Mutating a minibinder against pyridoxamine 5'-phosphate oxidase

The starting design is an 83-residue minibinder with three helices, set against pyridoxamine 5'-phosphate oxidase from Pseudomonadota. All structures and binding effects described here are computed predictions and may be mistaken.

Target sequence: MKDSAHQLPLLSGSAFSVSQAEDYLRDSVIPLRLACNDRGGFPLVAAHWYYYDQGYLWCVLHGESRVAQRLAEDGRCAFEIAGDKPPYLGVRGQGDAALLEGQAGPLLEKLLDRYLGRRDTRLGQWLLGRKDQELVLRIQPRWVTTWDYRQRMAG

Starting binder: SEAAEEIRKLLRALETDEGEDPEEIMKELAKAAKEYIEEGEGGEFEGVELIFASDDDEDDSEESIMGNLADFAMVNAWKLKNQ

Co-folded model of the target and the binder:
């Protein structure tokens, strides 16, 4: 079965089960915060649209962006998917990024559908018109943890 | 600021399927974002990261600026849709 090919490496003591964490990643339409190693060992943090599939987090990045350049030099990264309003819950982890050429168009279409519900805004037109300049970012999680403060925030 | 208002205007213009050529909107957005950062407000715009190439040895090419703005615009479009 496809769901056993790559399991999300969930740390023990996490608030969610593996199944709940995967459902959260599939169902949450919240940008992923990505941290990578910048020049001089300082972190760089930026938000990205993501798609969760088969244990990987998938994004698109422009090949000339600062984040893409840094990940090409050092693929080690951290990530967090969480809302900015109560109740507070989410998923975070560390992983290894790979930048893949030639595959960004279909993923970009999925991301536009997922995050905006349409592809034909001027932003969508611009992104799709430049799809050959986009790279697929694949993040393979090394570990993931989750938190769920709904009970604490409700009480 | 005038740069912040221009950024808002241009981000809203990206939300429609008509009007000015998307490439021209992105170029205007790059100019406004650069002015916004030069005003000392840099690093983020209304909670979304706004990052250009650093002051490394490399120049801020048009493609580098546009690449960084792509991520910014995507997150802002989502944020505007969900307000």
């Amino acid at each position: 079965m496809k769901d056993s090919a790559h399991q999300l490496p969930l740390l023990s003591g996490s608030a969610f089960s593996v199944s709940q964490a995967e459902d959260y990643l599939r169902d949450s339409v919240i940008p992923l915060r990505l941290a990578c190693n910048d020049r001089g060992g300082f972190p760089l943090v930026a938000a990205h649209w993501y798609y969760y599939d088969q244990g990987y987090l998938w994004c698109v990045l422009h090949g000339e962006s600062r984040v893409a350049q840094r990940l090409a030099e050092d693929g080690r990264c951290a990530f967090e998917i969480a809302g900015d309003k109560p109740p507070y819950l989410g998923v975070r982890g560390q992983g290894d990024a790979a930048l893949l050429e030639g595959q960004a168009g279909p993923l970009l279409e999925k991301l536009l559908d997922r995050y905006l519900g349409r592809r034909d805004t001027r932003l969508g037109q611009w992104l799709l018109g430049r799809k050959d300049q986009e790279l697929v970012l694949r993040i393979q999680p090394r570990w993931v943890t989750t938190w769920d403060y709904r009970q604490r925030m409700a009480g | 600021s005038e740069a912040a208002e221009e950024i808002r205007k241009l981000l809203r213009a990206l939300e429609t399927d008509e009007g000015e050529d998307p490439e021209e909107i992105m170029k205007e957005l790059a100019k406004a974002a650069k002015e916004y950062i030069e005003e000392g407000e840099g690093g983020e715009f209304e909670g979304v990261e706004l990052i250009f190439a650093s002051d490394d040895d490399e120049d801020d090419s048009e493609e580098s600026i546009m690449g960084n703005l792509a991520d910014f615009a995507m997150v802002n479009a989502w944020k505007l849709k969900n307000q």

The binder's third helix lies across the target's strands and neighboring helices, with binder M74 against target W49 and L127, and binder W78 against target V29, P31, W49 and Y115. Binder P22, M26, M66 and A70 gather around target W126. The end of the first helix and the loop after it form backbone hydrogen bonds with target R122, while a long acidic loop reaches target R33 and R39. Each variant is built on the current lead, initially this design, and compared with it.

1. Once the E49R mutation is made, the binder is predicted to bind the target more loosely. In the long loop, E49 forms a salt bridge with target R33 and rests against target A46. The arginine loses both and only grazes target L44 and V45. Replacing an attraction to R33 with a like charge probably explains the loss, and the starting design remains the lead.

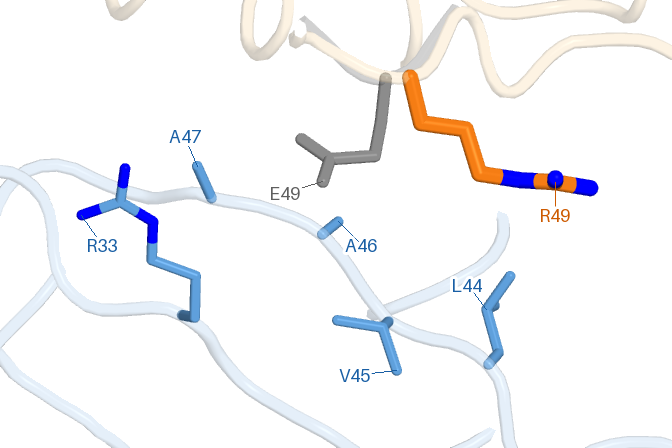
Binder mutation E49R beside target R33, L44, V45, A46 and A47, with the old side chain in gray, the new one in orange and target residues in blue. In every panel, a dashed line is a polar contact in that particular model; the description keeps to bonds found in a majority of the models.

2. With D59L, predicted binding gets better. Neither side chain at this loop position makes steady contact with the target, so the effect is presumably indirect. Binder E46 gains a salt bridge with target R33, binder L50 replaces I51 against target L44, and binder E15 meets target L116, although binder E23 loses its salt bridge with target R130. The loop may be settling differently. This variant becomes the current lead.

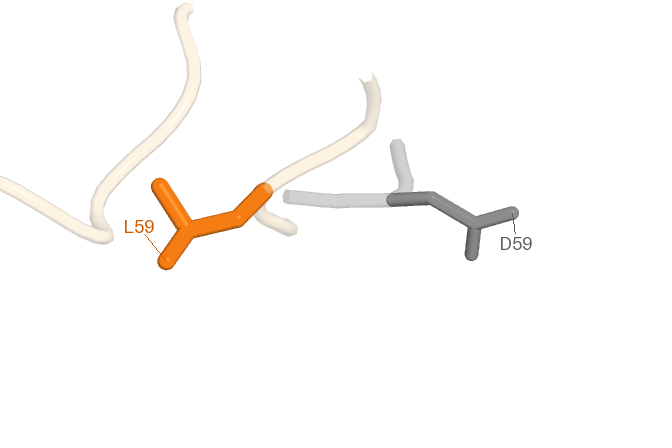
Binder mutation D59L, with the old binder laid onto the new pose and no target residue close enough to draw.

3. The computed call for A73L is no appreciable change. On the third helix, A73 only brushes target L123, whereas leucine fills the space against both L123 and W126. However, binder L14 loses its contacts with target R122, as other hydrogen bonds to that residue appear. The gains and losses may cancel, and the mutation is not kept.

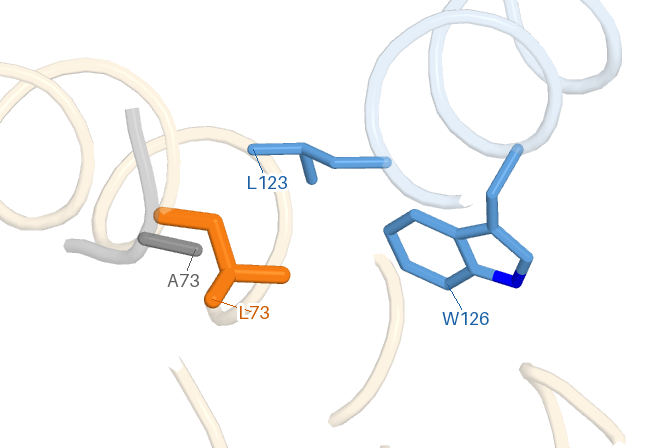
Binder mutation A73L beside target L123 and W126.

4. In the E18M variant, the binder's modelled hold on the target is essentially unchanged. E18, in the first loop, has a backbone hydrogen bond to target R122, which methionine scarcely touches. Farther away, binder D55 pairs with target R66 but also approaches the like charge of target D38. The E18 bond appears dispensable, and the lead stays as it is.

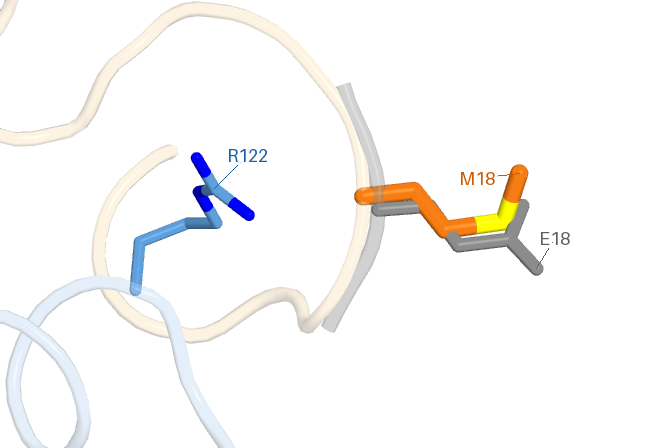
Binder mutation E18M beside target R122.

5. The A13L+A70Y variant is predicted to be impaired in binding. On the first helix, position 13 goes from slight contact with target R122 to a backbone hydrogen bond. On the third, A70 rests against target W126, while tyrosine also reaches target V60, H62 and L127 and hydrogen-bonds to target E134. These added contacts do not explain the loss. A large ring may crowd the site, but neither mutation is tested alone, and both are dropped.

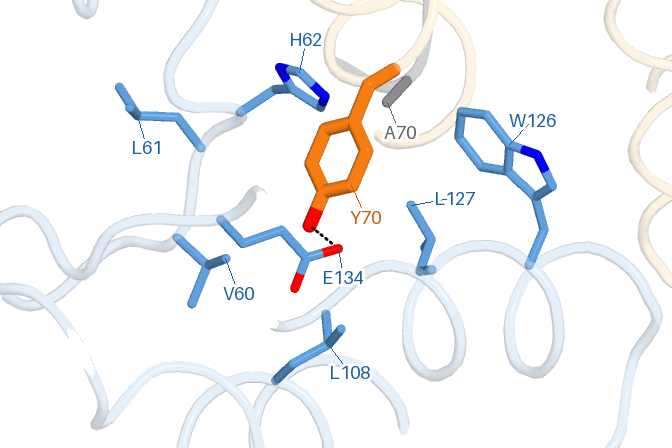
Binder mutation A70Y among target V60, H62, W126, L127 and E134.

6. With T16Q+D17Y in the first loop, the binder is expected to bind far more loosely. Position 16 keeps its backbone pairing with target R122. Tyrosine at 17 lies against target D120 and gains a backbone hydrogen bond to R122, but gives up the salt bridge that D17 makes with target R118. That bridge may outweigh the relief of removing an acid near D120, though T16Q could also contribute. The pair is discarded.

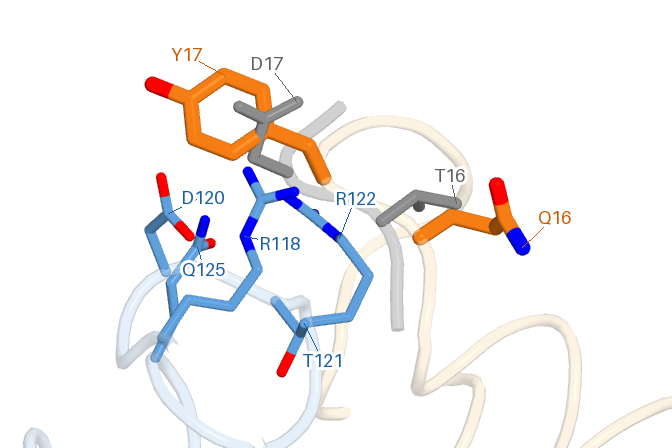
Binder mutations T16Q and D17Y near target R118, D120 and R122.

7. When it comes to E44L, predicted binding stays about where it was. This binder loop position has no steady target contact as either glutamate or leucine, and the only new feature is binder K79 approaching the like charge of target R33. A hydrophobic side chain presumably offers little without a surface to cover, and the lead keeps E44.

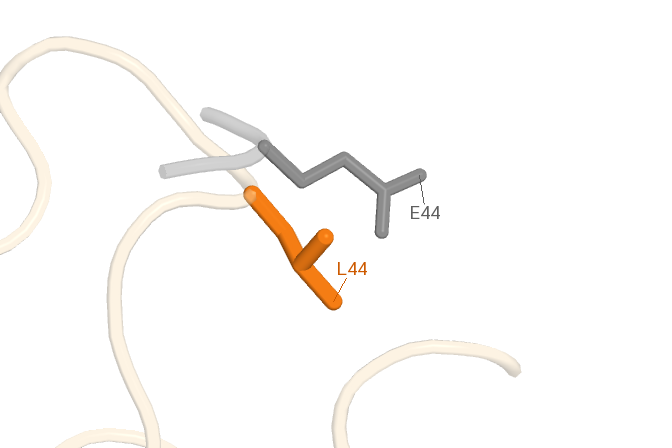
Binder mutation E44L, with no target residue close enough to draw.

8. The computed call for M26A is a large loss. M26 extends from the second helix to lie against target W126, and with alanine the binder can no longer be placed reliably on the target. A long, flexible, nonpolar side chain suits the broad indole ring, and a methyl group probably cannot span the gap. Methionine may also support the binder's own fold, and it is retained.

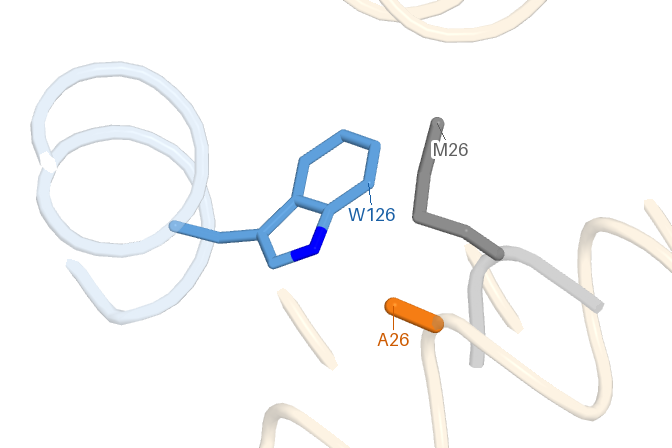
Binder mutation M26A beside target W126.

9. In the E46D variant, the predicted hold on the target is much the same. Both glutamate and the shorter aspartate form a salt bridge with target R33, suggesting that the binder's loop can absorb the difference in reach. The lead keeps E46.

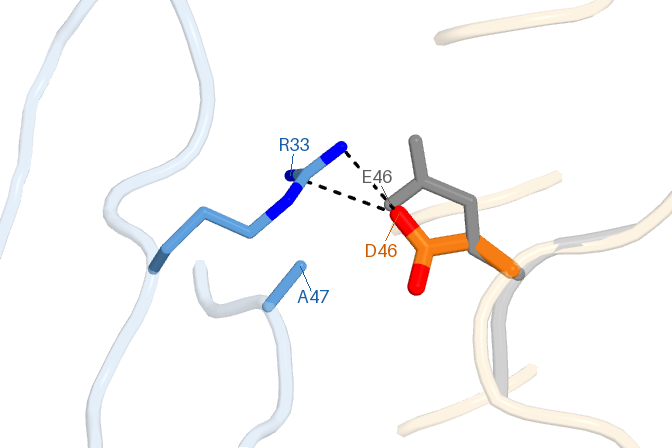
Binder mutation E46D near target R33 and A47.

10. Binding in the L50T variant is modelled as roughly unchanged. From the long loop, L50 covers target L44 and A46, whereas the smaller, more polar threonine only skims target L44 and R66. This hydrophobic contact seems to contribute little, and the mutation is not carried forward.

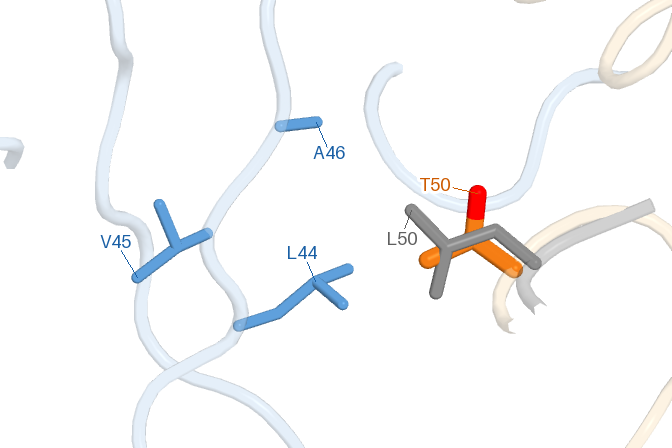
Binder mutation L50T beside target L44, V45 and A46.

11. Once M26N is introduced, the binder is predicted to bind far more loosely. Methionine's contact with target W126 again gives way to a complex with no dependable arrangement. Asparagine is larger than alanine, but still short, and polar as well. Together, the two substitutions suggest that this position needs nonpolar reach, and M26 stays.

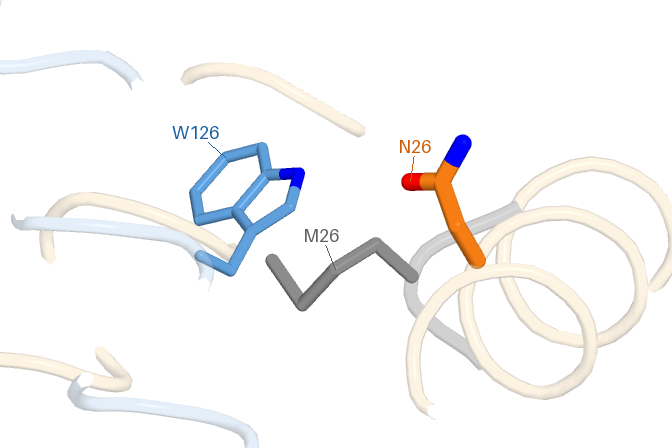
Binder mutation M26N beside target W126, with the variant laid onto the earlier design's pose.

12. With D56Q, predicted binding stays about the same. Although D56 pairs with target R39 in the starting design, it has no steady partner in the current lead, and glutamine finds none either. Binder T16 gains a hydrogen bond to target R122 without evident benefit. The charge at 56 appears unnecessary, and the lead is unchanged.

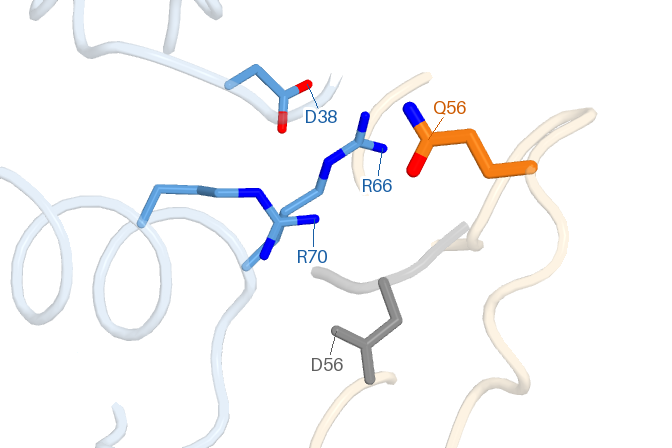
Binder mutation D56Q near target D38, R66 and R70, with the old binder laid onto the new pose.

13. The computed call for D71E is a gain. On the third helix, D71 touches target H48. Glutamate, longer by one methylene group, keeps that contact, adds a hydrogen bond to the histidine and reaches target L61. The extra length probably positions the carboxylate better, enough to offset its approach to the like charge of target E134. D71E joins D59L in the current lead.

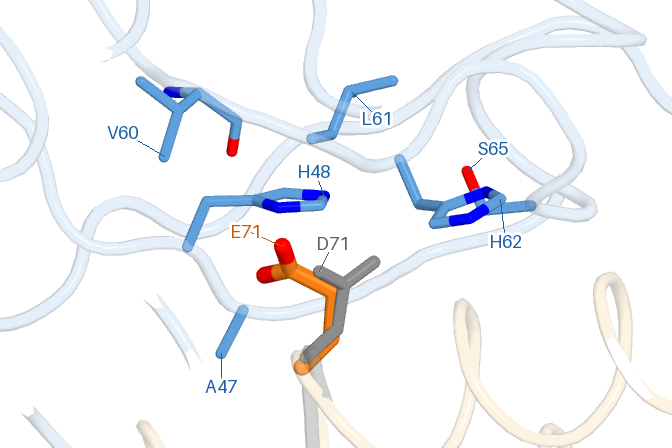
Binder mutation D71E near target H48, V60, L61 and H62.

14. In the E58Q variant, the binder's predicted hold is weaker. Neither residue at this loop position steadily touches the target. Yet contacts that arrived with the neighboring D59L disappear, namely binder E15 with target L116, binder E46 with target R33 and binder L50 with target L44, while others form. This stretch may influence how the binder seats itself, although the mechanism is unclear. E58 is retained.

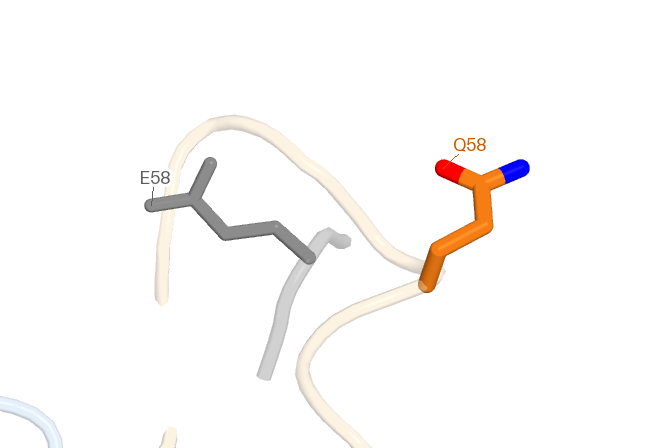
Binder mutation E58Q, with the old binder laid onto the new pose and no target residue close enough to draw.

15. The E15L+M74K variant is predicted to be improved in binding. At the end of the first helix, leucine keeps the contact E15 makes with target L116 and offers it a nonpolar partner. On the third helix, lysine preserves methionine's backbone hydrogen bond to target W49 and its contacts with W49 and L127, and adds a hydrogen bond to the backbone of target V60. Its hydrocarbon stem can stand in for methionine while its amine serves as a donor. Either mutation could account for the gain, and both enter the current lead.

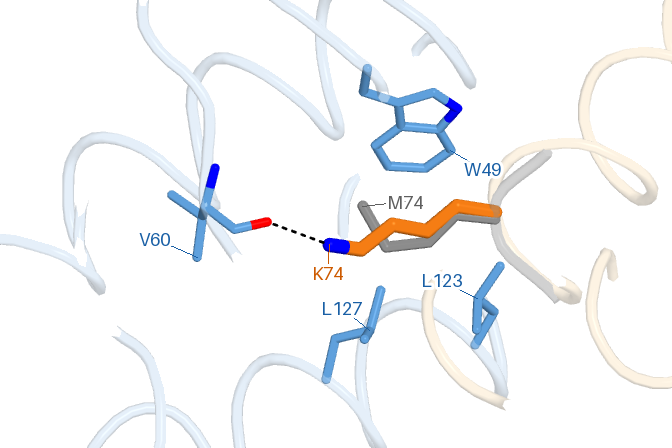
Binder mutation M74K among target W49, V60, L123 and L127.

16. With E63Q+E71R on the third helix, the binder is expected to bind far more loosely. Position 63 stays against target E64 and gains hydrogen bonds with target H62. Arginine at 71 removes the like-charge pairing with target E134 and touches target A46 and H48, but loses the hydrogen bond to H48. The binder also shifts, breaking the contacts of its L14 and T16 with target R122. Arginine may fit poorly where glutamate fits well, though the mutations cannot be judged separately. Neither is kept.

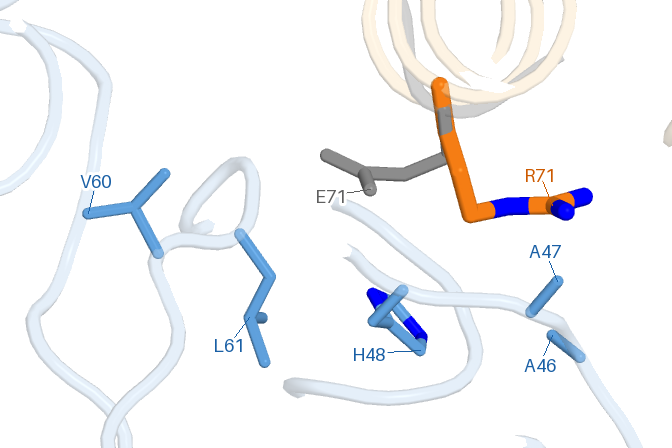
Binder mutation E71R near target A46, A47, H48, V60 and L61.

17. When it comes to A53E+K81Q, predicted binding stays about where it was. In the long loop, A53 hardly reaches target R66, whereas glutamate lies against it and forms a salt bridge with target R70. Near the end of the third helix, glutamine keeps K81's contact with target L116 and hydrogen-bonds to the backbone of target Y115. Binder S64 loses contact with target E64. The new polar bonds may only repay the cost of displacing water, and the pair is not adopted.

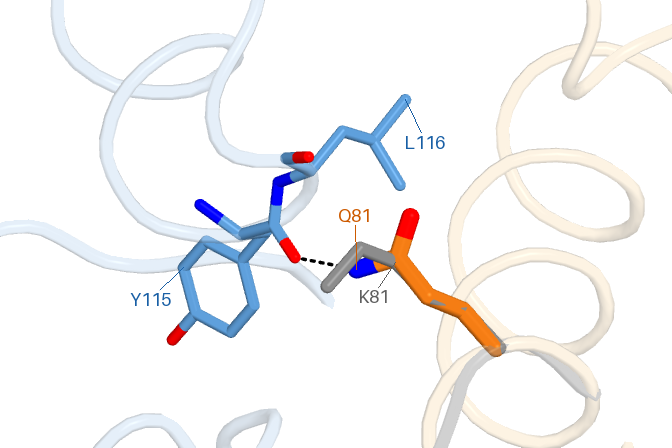
Binder mutation K81Q beside target Y115 and L116.

The best design is therefore E15L+D59L+D71E+M74K. It has a confidently modelled interface and is predicted to bind far better than the starting design.

Final binder: SEAAEEIRKLLRALLTDEGEDPEEIMKELAKAAKEYIEEGEGGEFEGVELIFASDDDELDSEESIMGNLAEFAKVNAWKLKNQ

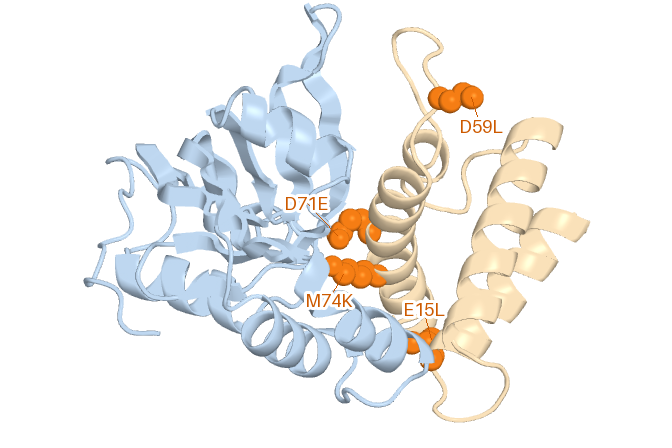
The whole final complex, with the target in pale blue, the binder in pale orange and the side chains that differ from the start as orange spheres.

Against this target, the predictions favor a long nonpolar side chain at binder position 26 to cover target W126, and glutamate at 71 to hydrogen-bond with target H48. They favor leucine at 15 against target L116 together with lysine at 74, which lies along target W49 and L127 and reaches the backbone of target V60. Binder L14 and W78 provide hydrophobic contact from start to finish, although neither is tested by mutation. In the loops, the favored arrangement has backbone hydrogen bonds to target R122, an acid at binder 17 for target R118, and an acid of either length at binder 46 for target R33. Binder E58 and L59 are preferred even without steady target contact.

The predictions argue against short or polar replacements for binder M26, arginine at binder 49 near target R33, and the combinations A13L+A70Y, T16Q+D17Y and E63Q+E71R. Added contacts alone do not assure a predicted gain, so each mutation must also be judged by what it displaces.